Mutating a minibinder against an SRPBCC family protein

The target was an SRPBCC family protein from unclassified Caldilineaceae.

Target sequence: MQASASTFIQASRNRAWSVFTDTSAWPAWYDGIRHAAWVEGKPWADGSMLRLDSRWGVLLACVRLAAEPSMAVIEVRIWSSTAVLVFEVEDSVGGCQAKVRETWHGPAAWLGPITHPARTEKLTRAMAAFRHCAEAL

Starting binder sequence: MSEKERIVKDWGENLFEFAFDLQKFTQSGDVEGLKRLQDRIKRLYELAKEQGKSPQRILDILVAYNKMSKLISMVEERNAAQ

Structure prediction before any mutation:
Amino acid sequence: MQASASTFIQASRNRAWSVFTDTSAWPAWYDGIRHAAWVEGKPWADGSMLRLDSRWGVLLACVRLAAEPSMAVIEVRIWSSTAVLVFEVEDSVGGCQAKVRETWHGPAAWLGPITHPARTEKLTRAMAAFRHCAEAL
Amino acid sequence: MSEKERIVKDWGENLFEFAFDLQKFTQSGDVEGLKRLQDRIKRLYELAKEQGKSPQRILDILVAYNKMSKLISMVEERNAAQ
């Protein structure tokens, strides 16, 4: 199951990238995340690991790619389910366009066709909060 | 909003919770926890029928129900072997 959302941000691409890659700020825009800490590797290096304390449990996120200032790919595995998050940002007139794409595999995706609209709405809310963080001085 | 519509919204917004529940119940051998998750899938099936959803939508829910039944059987067999 794949869901995505995008937003225009009245800030530079580099500013949006800085907000996204500052994992200490994730609780401010991604509902359910309470704390983030790097536990393995150099932050944002390929294969580096981020521990996320969430209201659902502890998540271990692995960085698959970080192409500053344009694209980041992280993967989270929960038993036999995986979630792959792709964050992208591109220059646009007056600021930048940011997009997130979330792809689920395994048991969590069994009802994907039914749960897709609600997941898209959640990502839209997260991107609106992200925009607010990136536009704040 | 009906209970069934609330289940679909809740599930889609909280996919991480569903994934963690599956892990927790499977690893602890909690068959009753898995049956509670399966009952939610059964309620989604009932909603799809009441709303006259397409045969494909109904089939997708039945496939998920059957996958859950296989998981429950596996855990029951594992519990019995301990």
């Amino acid at each position: 199951m794949q869901a995505s959302a995008s937003t225009f941000i009245q800030a530079s691409r580099n500013r949006a990238w800085s907000v996204f890659t500052d994992t200490s700020a994730w609780p401010a825009w991604y509902d359910g995340i309470r704390h983030a800490a790097w536990v393995e590797g150099k932050p944002w290096a390929d294969g580096s690991m981020l521990r996320l304390d969430s209201r659902w449990g502890v998540l271990l996120a692995c960085v698959r790619l970080a192409a500053e200032p344009s694209m980041a790919v992280i993967e989270v595995r929960i038993w036999s389910s995986t979630a792959v998050l792709v964050f992208e940002v591109e220059d646009s007139v007056g600021g930048c366009q940011a997009k997130v794409r979330e792809t689920w595999h395994g048991p969590a995706a069994w009802l994907g066709p039914i749960t897709h609209p609600a997941r898209t709405e959640k990502l839209t809310r997260a991107m609106a909060a992200f925009r607010h963080c990136a536009e704040a001085l | 909003m009906s209970e069934k519509e609330r289940i679909v919204k809740d599930w889609g917004e909280n996919l991480f919770e569903f994934a963690f529940d599956l892990q927790k119940f499977t690893q602890s051998g909690d068959v009753e926890g898995l049956k509670r998750l399966q009952d939610r899938i059964k309620r989604l099936y009932e909603l799809a029928k009441e709303q006259g959803k397409s045969p494909q939508r109904i089939l997708d829910i039945l496939v998920a129900y059957n996958k859950m039944s296989k998981l429950i059987s596996m855990v029951e067999e594992r519990n019995a072997a301990q």

Every structure here was predicted, and every outcome was computed from those models rather than measured.

The first candidate put p.Ala19Phe, p.Phe20Lys and p.Asp60Ser into the binder and was predicted to be far worse than the start, which remained the parent sequence. No reliable binding pose emerged. Binder Ala19 had sat against target Ile78, Phe20 had covered target Trp56 through Leu59 and Ile78, and binder Asp60 had only grazed the surface. Extra bulk and a charge probably suited that greasy patch poorly.

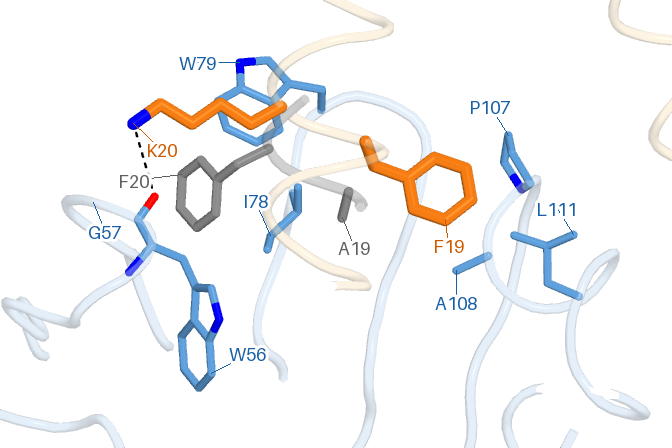
Mutations p.Ala19Phe and p.Phe20Lys, old side chains gray and new ones orange, with target Trp56, Ile78 and Trp79 in blue. Throughout, dashed lines are the polar contacts of just the one model drawn; the text counts only contacts that most of the models share.

Relative to the parent sequence, p.Glu13Asp, p.Leu15Phe and p.Leu22Ile made a far poorer predicted binder, with no convincing placement. Binder Glu13 had formed a salt bridge with target Arg125, Leu15 had met target Trp104 and Arg119, and binder Leu22 had touched target Trp79 and Pro107. These swaps preserved charge and hydrophobicity, so reach or shape may have mattered.

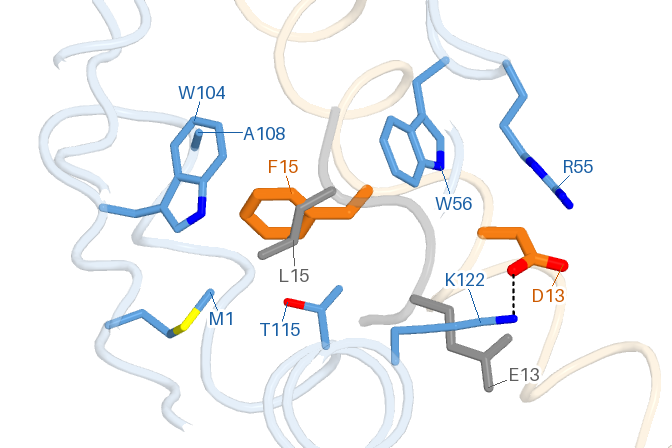
Mutations p.Leu15Phe and p.Glu13Asp with target Arg55, Trp104 and Lys122.

Owing to p.Glu17Phe, p.Phe20Ala and p.Met68Trp, the modelled complex weakened sharply, and its geometry became uncertain. Binder Glu17 had leaned on target Trp56, and binder Met68 on target Trp110. Alanine at 20 presumably left the hydrophobic patch uncovered, though either new ring could also have interfered.

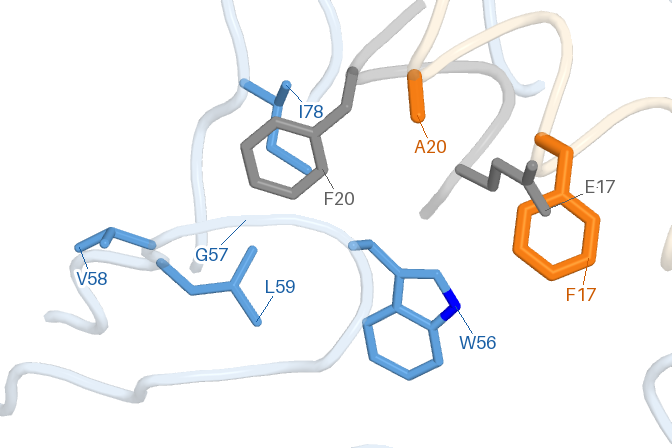
Mutations p.Phe20Ala and p.Glu17Phe, overlaid on the parent's pose, with target Trp56, Leu59 and Ile78.

For p.Phe16Trp, p.Gln23Val and p.Gln27Met versus the parent sequence, the prediction was far worse, without a trustworthy pose. Binder Phe16 had nestled among target Trp56, Leu59, Ile78 and Trp104, where tryptophan may not have fitted. Binder Gln23 had hydrogen bonded to the backbone of target Trp79, which a valine side chain cannot do. Binder Gln27 had been peripheral.

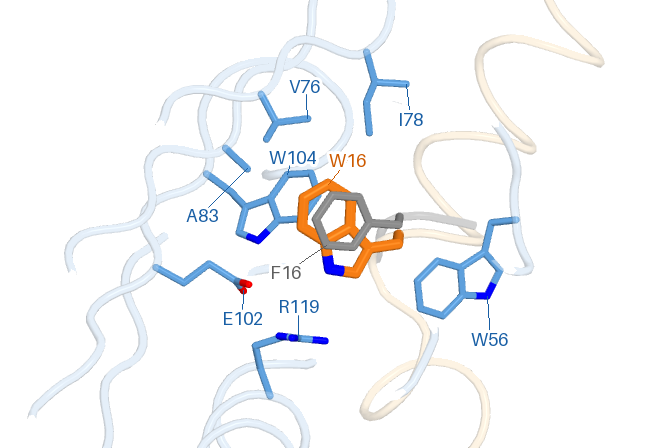
Mutation p.Phe16Trp with target Trp56, Ile78 and Trp104.

Compared with the parent sequence, p.Glu17Tyr, p.Phe20Met and p.Lys67Met gave a poorer predicted binder. Tyr17 still met target Trp56, and Met67 still met target Trp110. Binder Met20 kept target Gly57, Leu59 and Ile78 but let go of Trp56 and Val58. Binder Trp11 and Leu15 also parted from target Thr115 and Arg119, respectively, so thinner packing was a plausible cause.

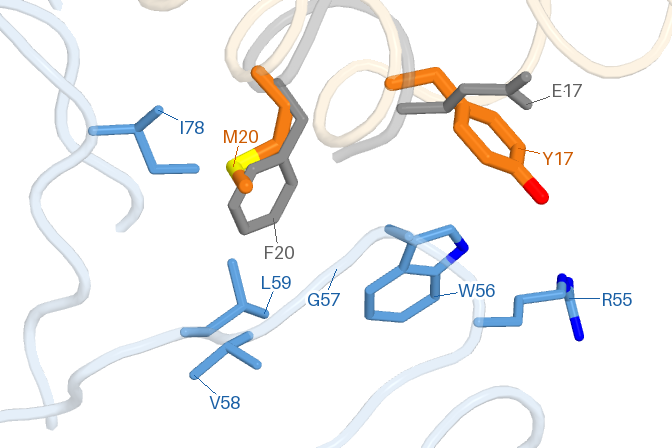
Mutations p.Phe20Met and p.Glu17Tyr with target Trp56, Val58 and Ile78.

With p.Glu17Gln, p.Arg57Tyr and p.Asp60Tyr, the modelled complex strengthened greatly, and this candidate became the parent sequence. Binder Tyr60 rested on target Pro113, which aspartate had only brushed. Gln17 stayed on target Trp56, and Tyr57 on target Ile114. Each mutation removed a charge beside a nonpolar target residue, and aromatic rings stack well on proline. Either effect could have helped, but no mutation was tested alone.

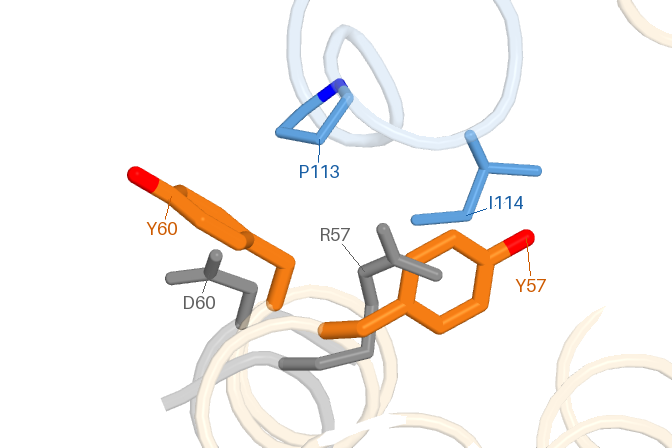
Mutations p.Asp60Tyr and p.Arg57Tyr with target Pro113 and Ile114.

The pair p.Phe16Asn and p.Leu71Phe, set against this new parent, was predicted to be far worse. Binder Asn16 retained target Trp56 and Trp104 but lost Leu59, Ile78 and Ala83, and binder Gln23 lost its hydrogen bond to target Trp79. Binder Phe71 touched that tryptophan just as leucine had. A small polar amide in a hydrophobic pocket was the likelier problem.

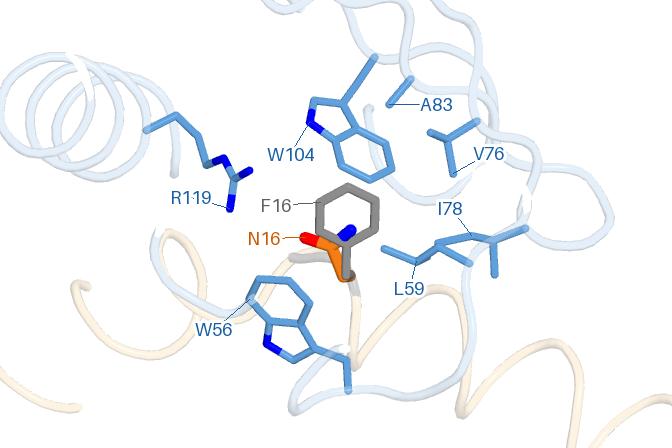
Mutation p.Phe16Asn with target Trp56, Leu59, Ile78, Ala83 and Trp104.

Relative to the parent sequence, p.Phe20Leu and p.Tyr60Asn made a better predicted binder, and both were carried forward. Binder Leu20 met target Trp56, Gly57, Leu59 and Ile78, as phenylalanine had in this parent, while binder Asn60 stayed on target Pro113. Leucine may have fitted the patch more comfortably, but the unchanged contacts did not explain the gain.

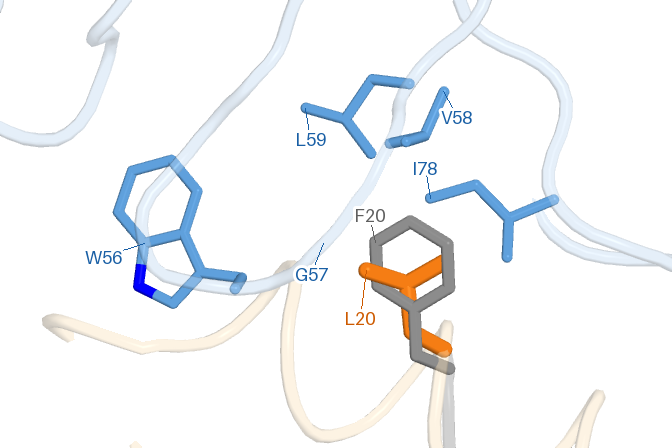
Mutation p.Phe20Leu with target Trp56, Gly57, Leu59 and Ile78.

Owing to p.Asn14Gln and p.Thr26Val, the predicted complex weakened. In the binder's loop, Gln14 kept a hydrogen bond to target Trp56 but no longer lay against it. Binder Val26 remained on target Trp79, though binder Leu22 came away from it, and the backbone hydrogen bond from binder Glu13 to target Arg119 disappeared. The longer amide may have nudged the loop out of position.

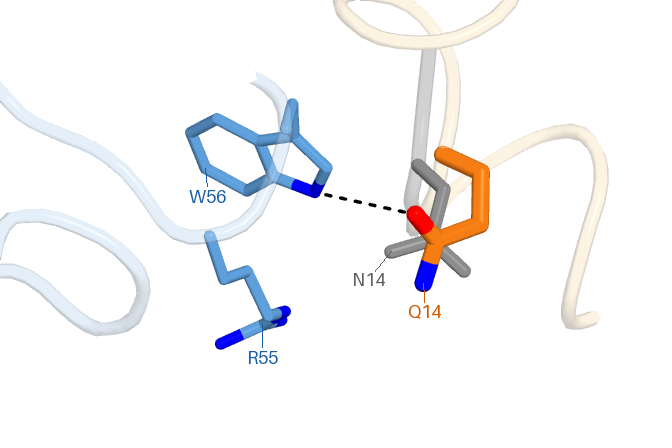
Mutation p.Asn14Gln with target Arg55 and Trp56.

For p.Lys9Asp and p.Leu44Ser against the parent sequence, the computed result was worse. Neither original residue had much contact with the target, yet hydrogen bonds from binder Glu13 and Asn14 to target Arg119 and Trp56, respectively, were lost. Binder Trp11 also traded target Thr115 for Ile114. The effect seemed indirect, perhaps because serine supported the binder's helices less well than leucine.

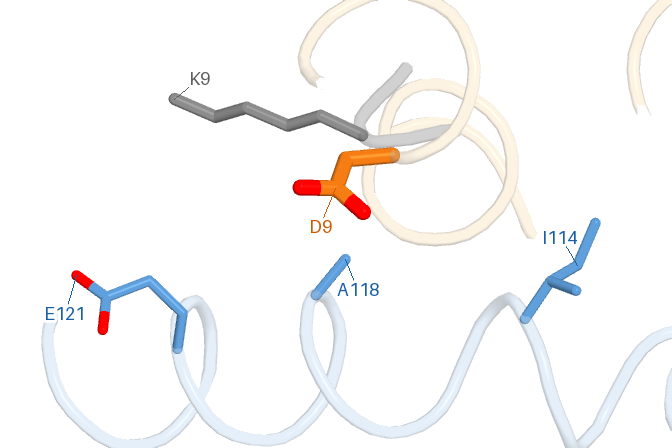
Mutation p.Lys9Asp with target Ile114, Ala118 and Glu121.

Compared with the parent sequence, p.Trp11Phe, p.Ala48Gly and p.Asn60Tyr produced a better predicted binder, which became the new parent. The smaller ring of binder Phe11 still covered target Leu111 and Thr115, the restored Tyr60 sat on target Pro113, and binder Gly48 made no lasting target contact. Binder Leu15 gained target Ala108, while Leu22 lost target Trp79. Since position 60 had now changed in both directions in improved candidates, its preference remained unresolved.

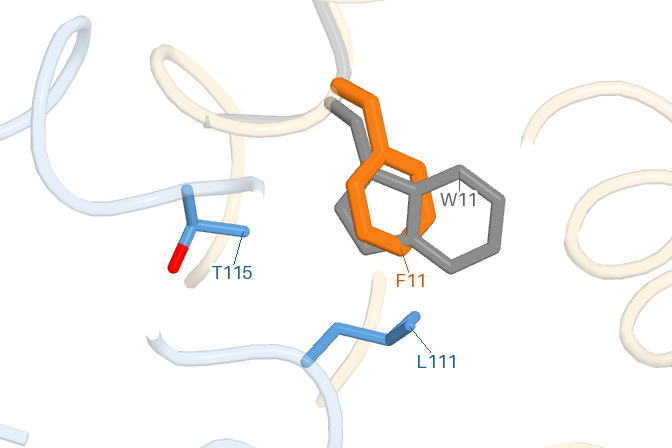
Mutation p.Trp11Phe with target Leu111 and Thr115.

With p.Asn14Asp, p.Leu15Phe and p.Lys67Asn, the modelled complex became much weaker and had no dependable arrangement. Binder Asn14 had hydrogen bonded to target Arg55 and Trp56, and aspartate lacks its side-chain donor. Phenylalanine may have crowded the space binder Leu15 filled between target Trp104, Ala108 and Arg119, while binder Asn67 offered less chain to lay along target Trp110.

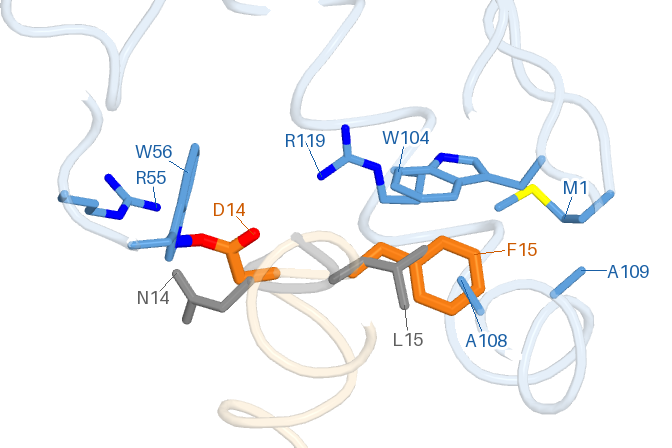
Mutations p.Leu15Phe and p.Asn14Asp with target Arg55, Trp56, Trp104 and Arg119.

The combination p.Glu13Trp, p.Ala19Tyr and p.Tyr60Leu came out far worse than the parent sequence in the prediction. Binder Trp13 reached target Asp31, Glu121, Lys122 and Arg125, binder Tyr19 added target Pro107 and Ala108, and binder Leu60 kept target Pro113. However, the salt bridge to target Arg125 vanished, and binder Leu15 and Phe18 both lost target Ala108. The new rings may have made their contacts by displacing better ones.

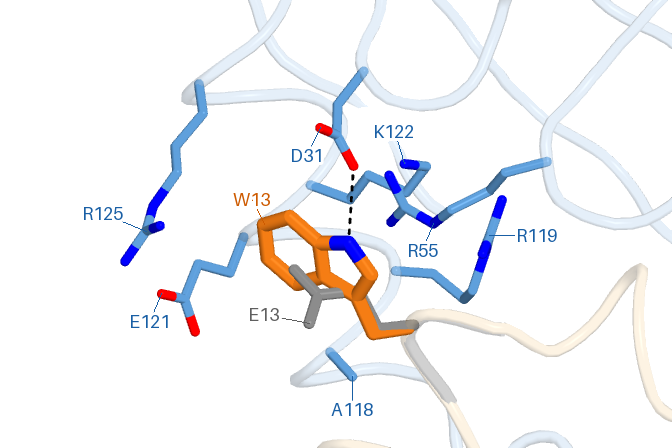
Mutation p.Glu13Trp with target Asp31, Glu121, Lys122 and Arg125.

Relative to the parent sequence, p.Glu13Val, p.Phe16Val and p.Tyr57Ile left a much poorer predicted binder. Binder Val13 lost the salt bridge and took over target Leu111 and Thr115 from binder Phe11, suggesting that the first helix had shifted. Binder Val16 fell short of target Val76, Ile78 and Ala83, and binder Ile57 scarcely reached target Ile114. Hydrophobicity alone was apparently not enough at position 16.

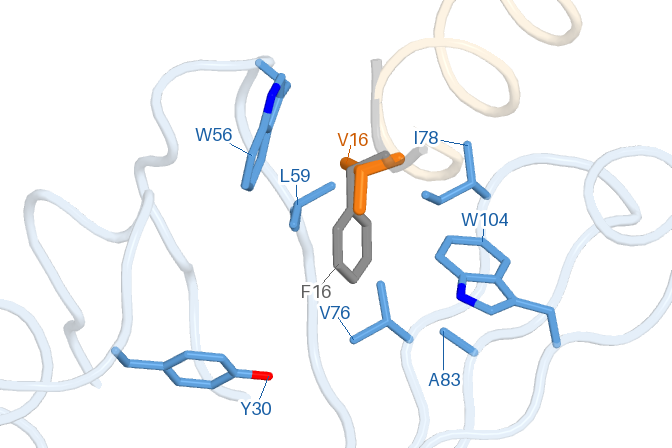
Mutation p.Phe16Val with target Trp56, Val76, Ile78, Ala83 and Trp104.

Owing to p.Gln23Met, p.Lys67Phe and p.Met68Phe, the computed complex weakened greatly. Binder Met23 still lay against target Ile78 and Trp79 but lacked the hydrogen bond. Binder Phe67 added target Pro107, yet binder Phe68 and Ala64 lost target Trp110, and binder Ile41 and Ile61 lost target Leu111. Both the missing polar anchor and looser packing along the fourth helix could have contributed.

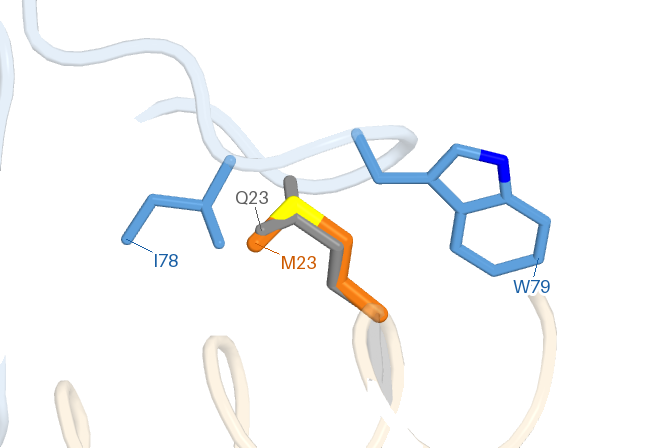
Mutation p.Gln23Met with target Ile78 and Trp79.

For p.Leu15Tyr, p.Phe18Ala and p.Gln23Leu versus the parent sequence, predicted binding was far worse, and the binder could not be placed reliably. This candidate put a larger residue beside target Trp104, removed the ring that had covered target Ala108, and dropped the amide that had bonded to target Trp79. Any of these could have been responsible.

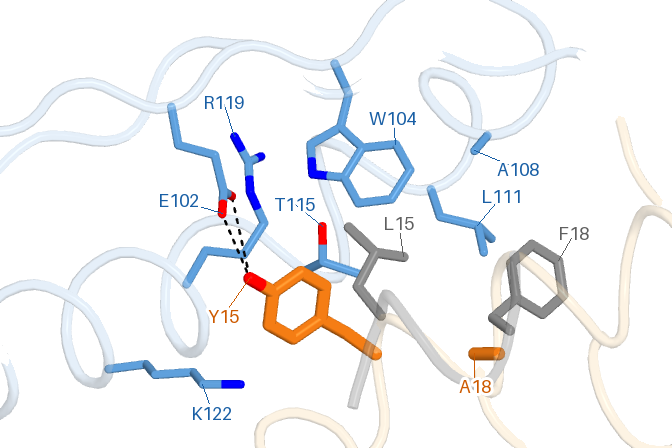
Mutations p.Leu15Tyr and p.Phe18Ala with target Trp104, Ala108 and Arg119.

Next to the parent sequence, p.Gln17Arg, p.Ile61Leu and p.Leu71Met made a far poorer binder in the model. Binder Arg17 hydrogen bonded to the backbone of target Arg55 instead of Trp56, and binder Asn14 lost its own bond to that arginine. Binder Leu61 gave up target Leu111, while Met71 added target Trp110. A long cationic side chain may have disrupted the polar network around the binder's loop.

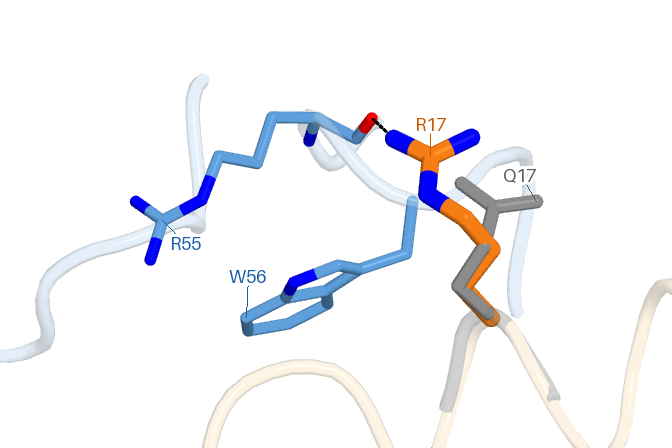
Mutation p.Gln17Arg with target Arg55 and Trp56.

With p.Gln17Tyr, p.Gln23Glu and p.Lys67Asn, the predicted complex weakened severely, leaving no credible pose. Binder Gln17 and Gln23 had hydrogen bonded to the target backbone at Trp56 and Trp79. Glutamate has nearly glutamine's shape but cannot donate a side-chain hydrogen bond, and its charge is costly to bury. That may have mattered, as may shortening binder Lys67 beside target Trp110.

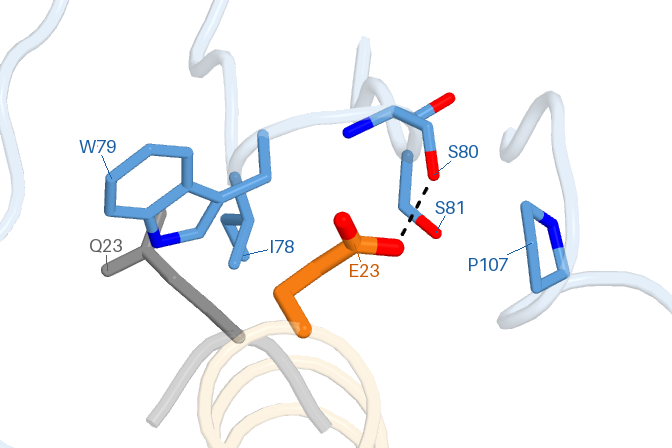
Mutation p.Gln23Glu with target Ile78, Trp79 and Ser80.

The pair p.Ala19Ile and p.Leu20His, against the parent sequence, was predicted to be far worse, with no well-defined docking. Binder Ala19 and Leu20 had both rested on target Ile78. Branched isoleucine may have been too bulky at 19, and histidine too polar at 20.

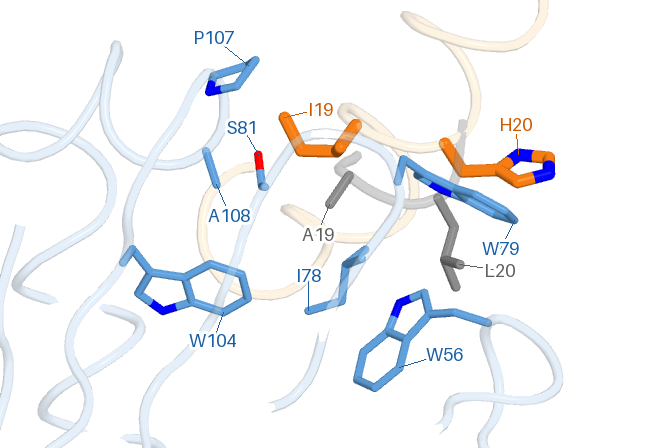
Mutations p.Ala19Ile and p.Leu20His with target Trp56, Ile78 and Trp79.

The best design overall was therefore the eleventh candidate, carrying p.Trp11Phe, p.Glu17Gln, p.Phe20Leu, p.Ala48Gly, p.Arg57Tyr and p.Asp60Tyr. It was predicted to be far better than the start, with a confidently modelled interface.

Final binder sequence: MSEKERIVKDFGENLFQFALDLQKFTQSGDVEGLKRLQDRIKRLYELGKEQGKSPQYILYILVAYNKMSKLISMVEERNAAQ

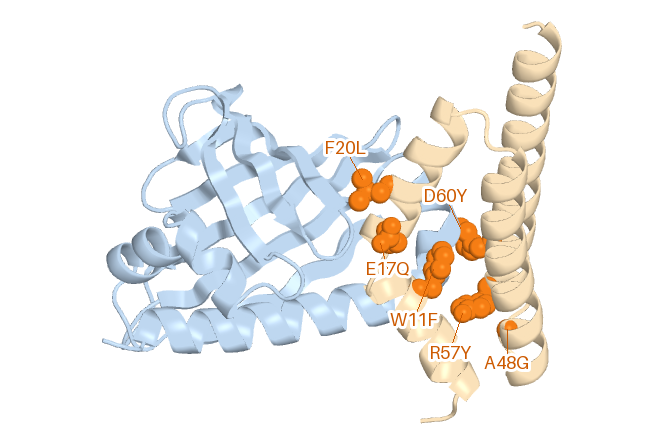
The whole final complex, with the target pale blue, the binder pale orange and side chains that differ from the start as orange spheres.

The predictions favored a closely fitted hydrophobic face on the binder's second helix, although mutations always came in groups, so each preference remained an inference. That face had Phe16 in the pocket lined by target Trp56, Leu59, Val76, Ile78, Ala83 and Trp104, supported on the binder by leucines at 15 and 20, Phe18 and a small Ala19. Around it, the models favored polar anchors on the binder: Glu13 for target Arg125, Asn14 and Gln17 for the target's Arg55 and Trp56 loop, and Gln23 for the backbone of target Trp79.

Along target Trp110 to Thr115, the predictions favored binder aromatics at 11 and 57, tyrosine or asparagine at 60, and the existing Ile61, Lys67 and Met68. They disfavored candidates that resized binder Phe16, enlarged 15, 19 or 68, made 20 tiny or polar, or gave up the polar anchors, even when new contacts appeared in exchange.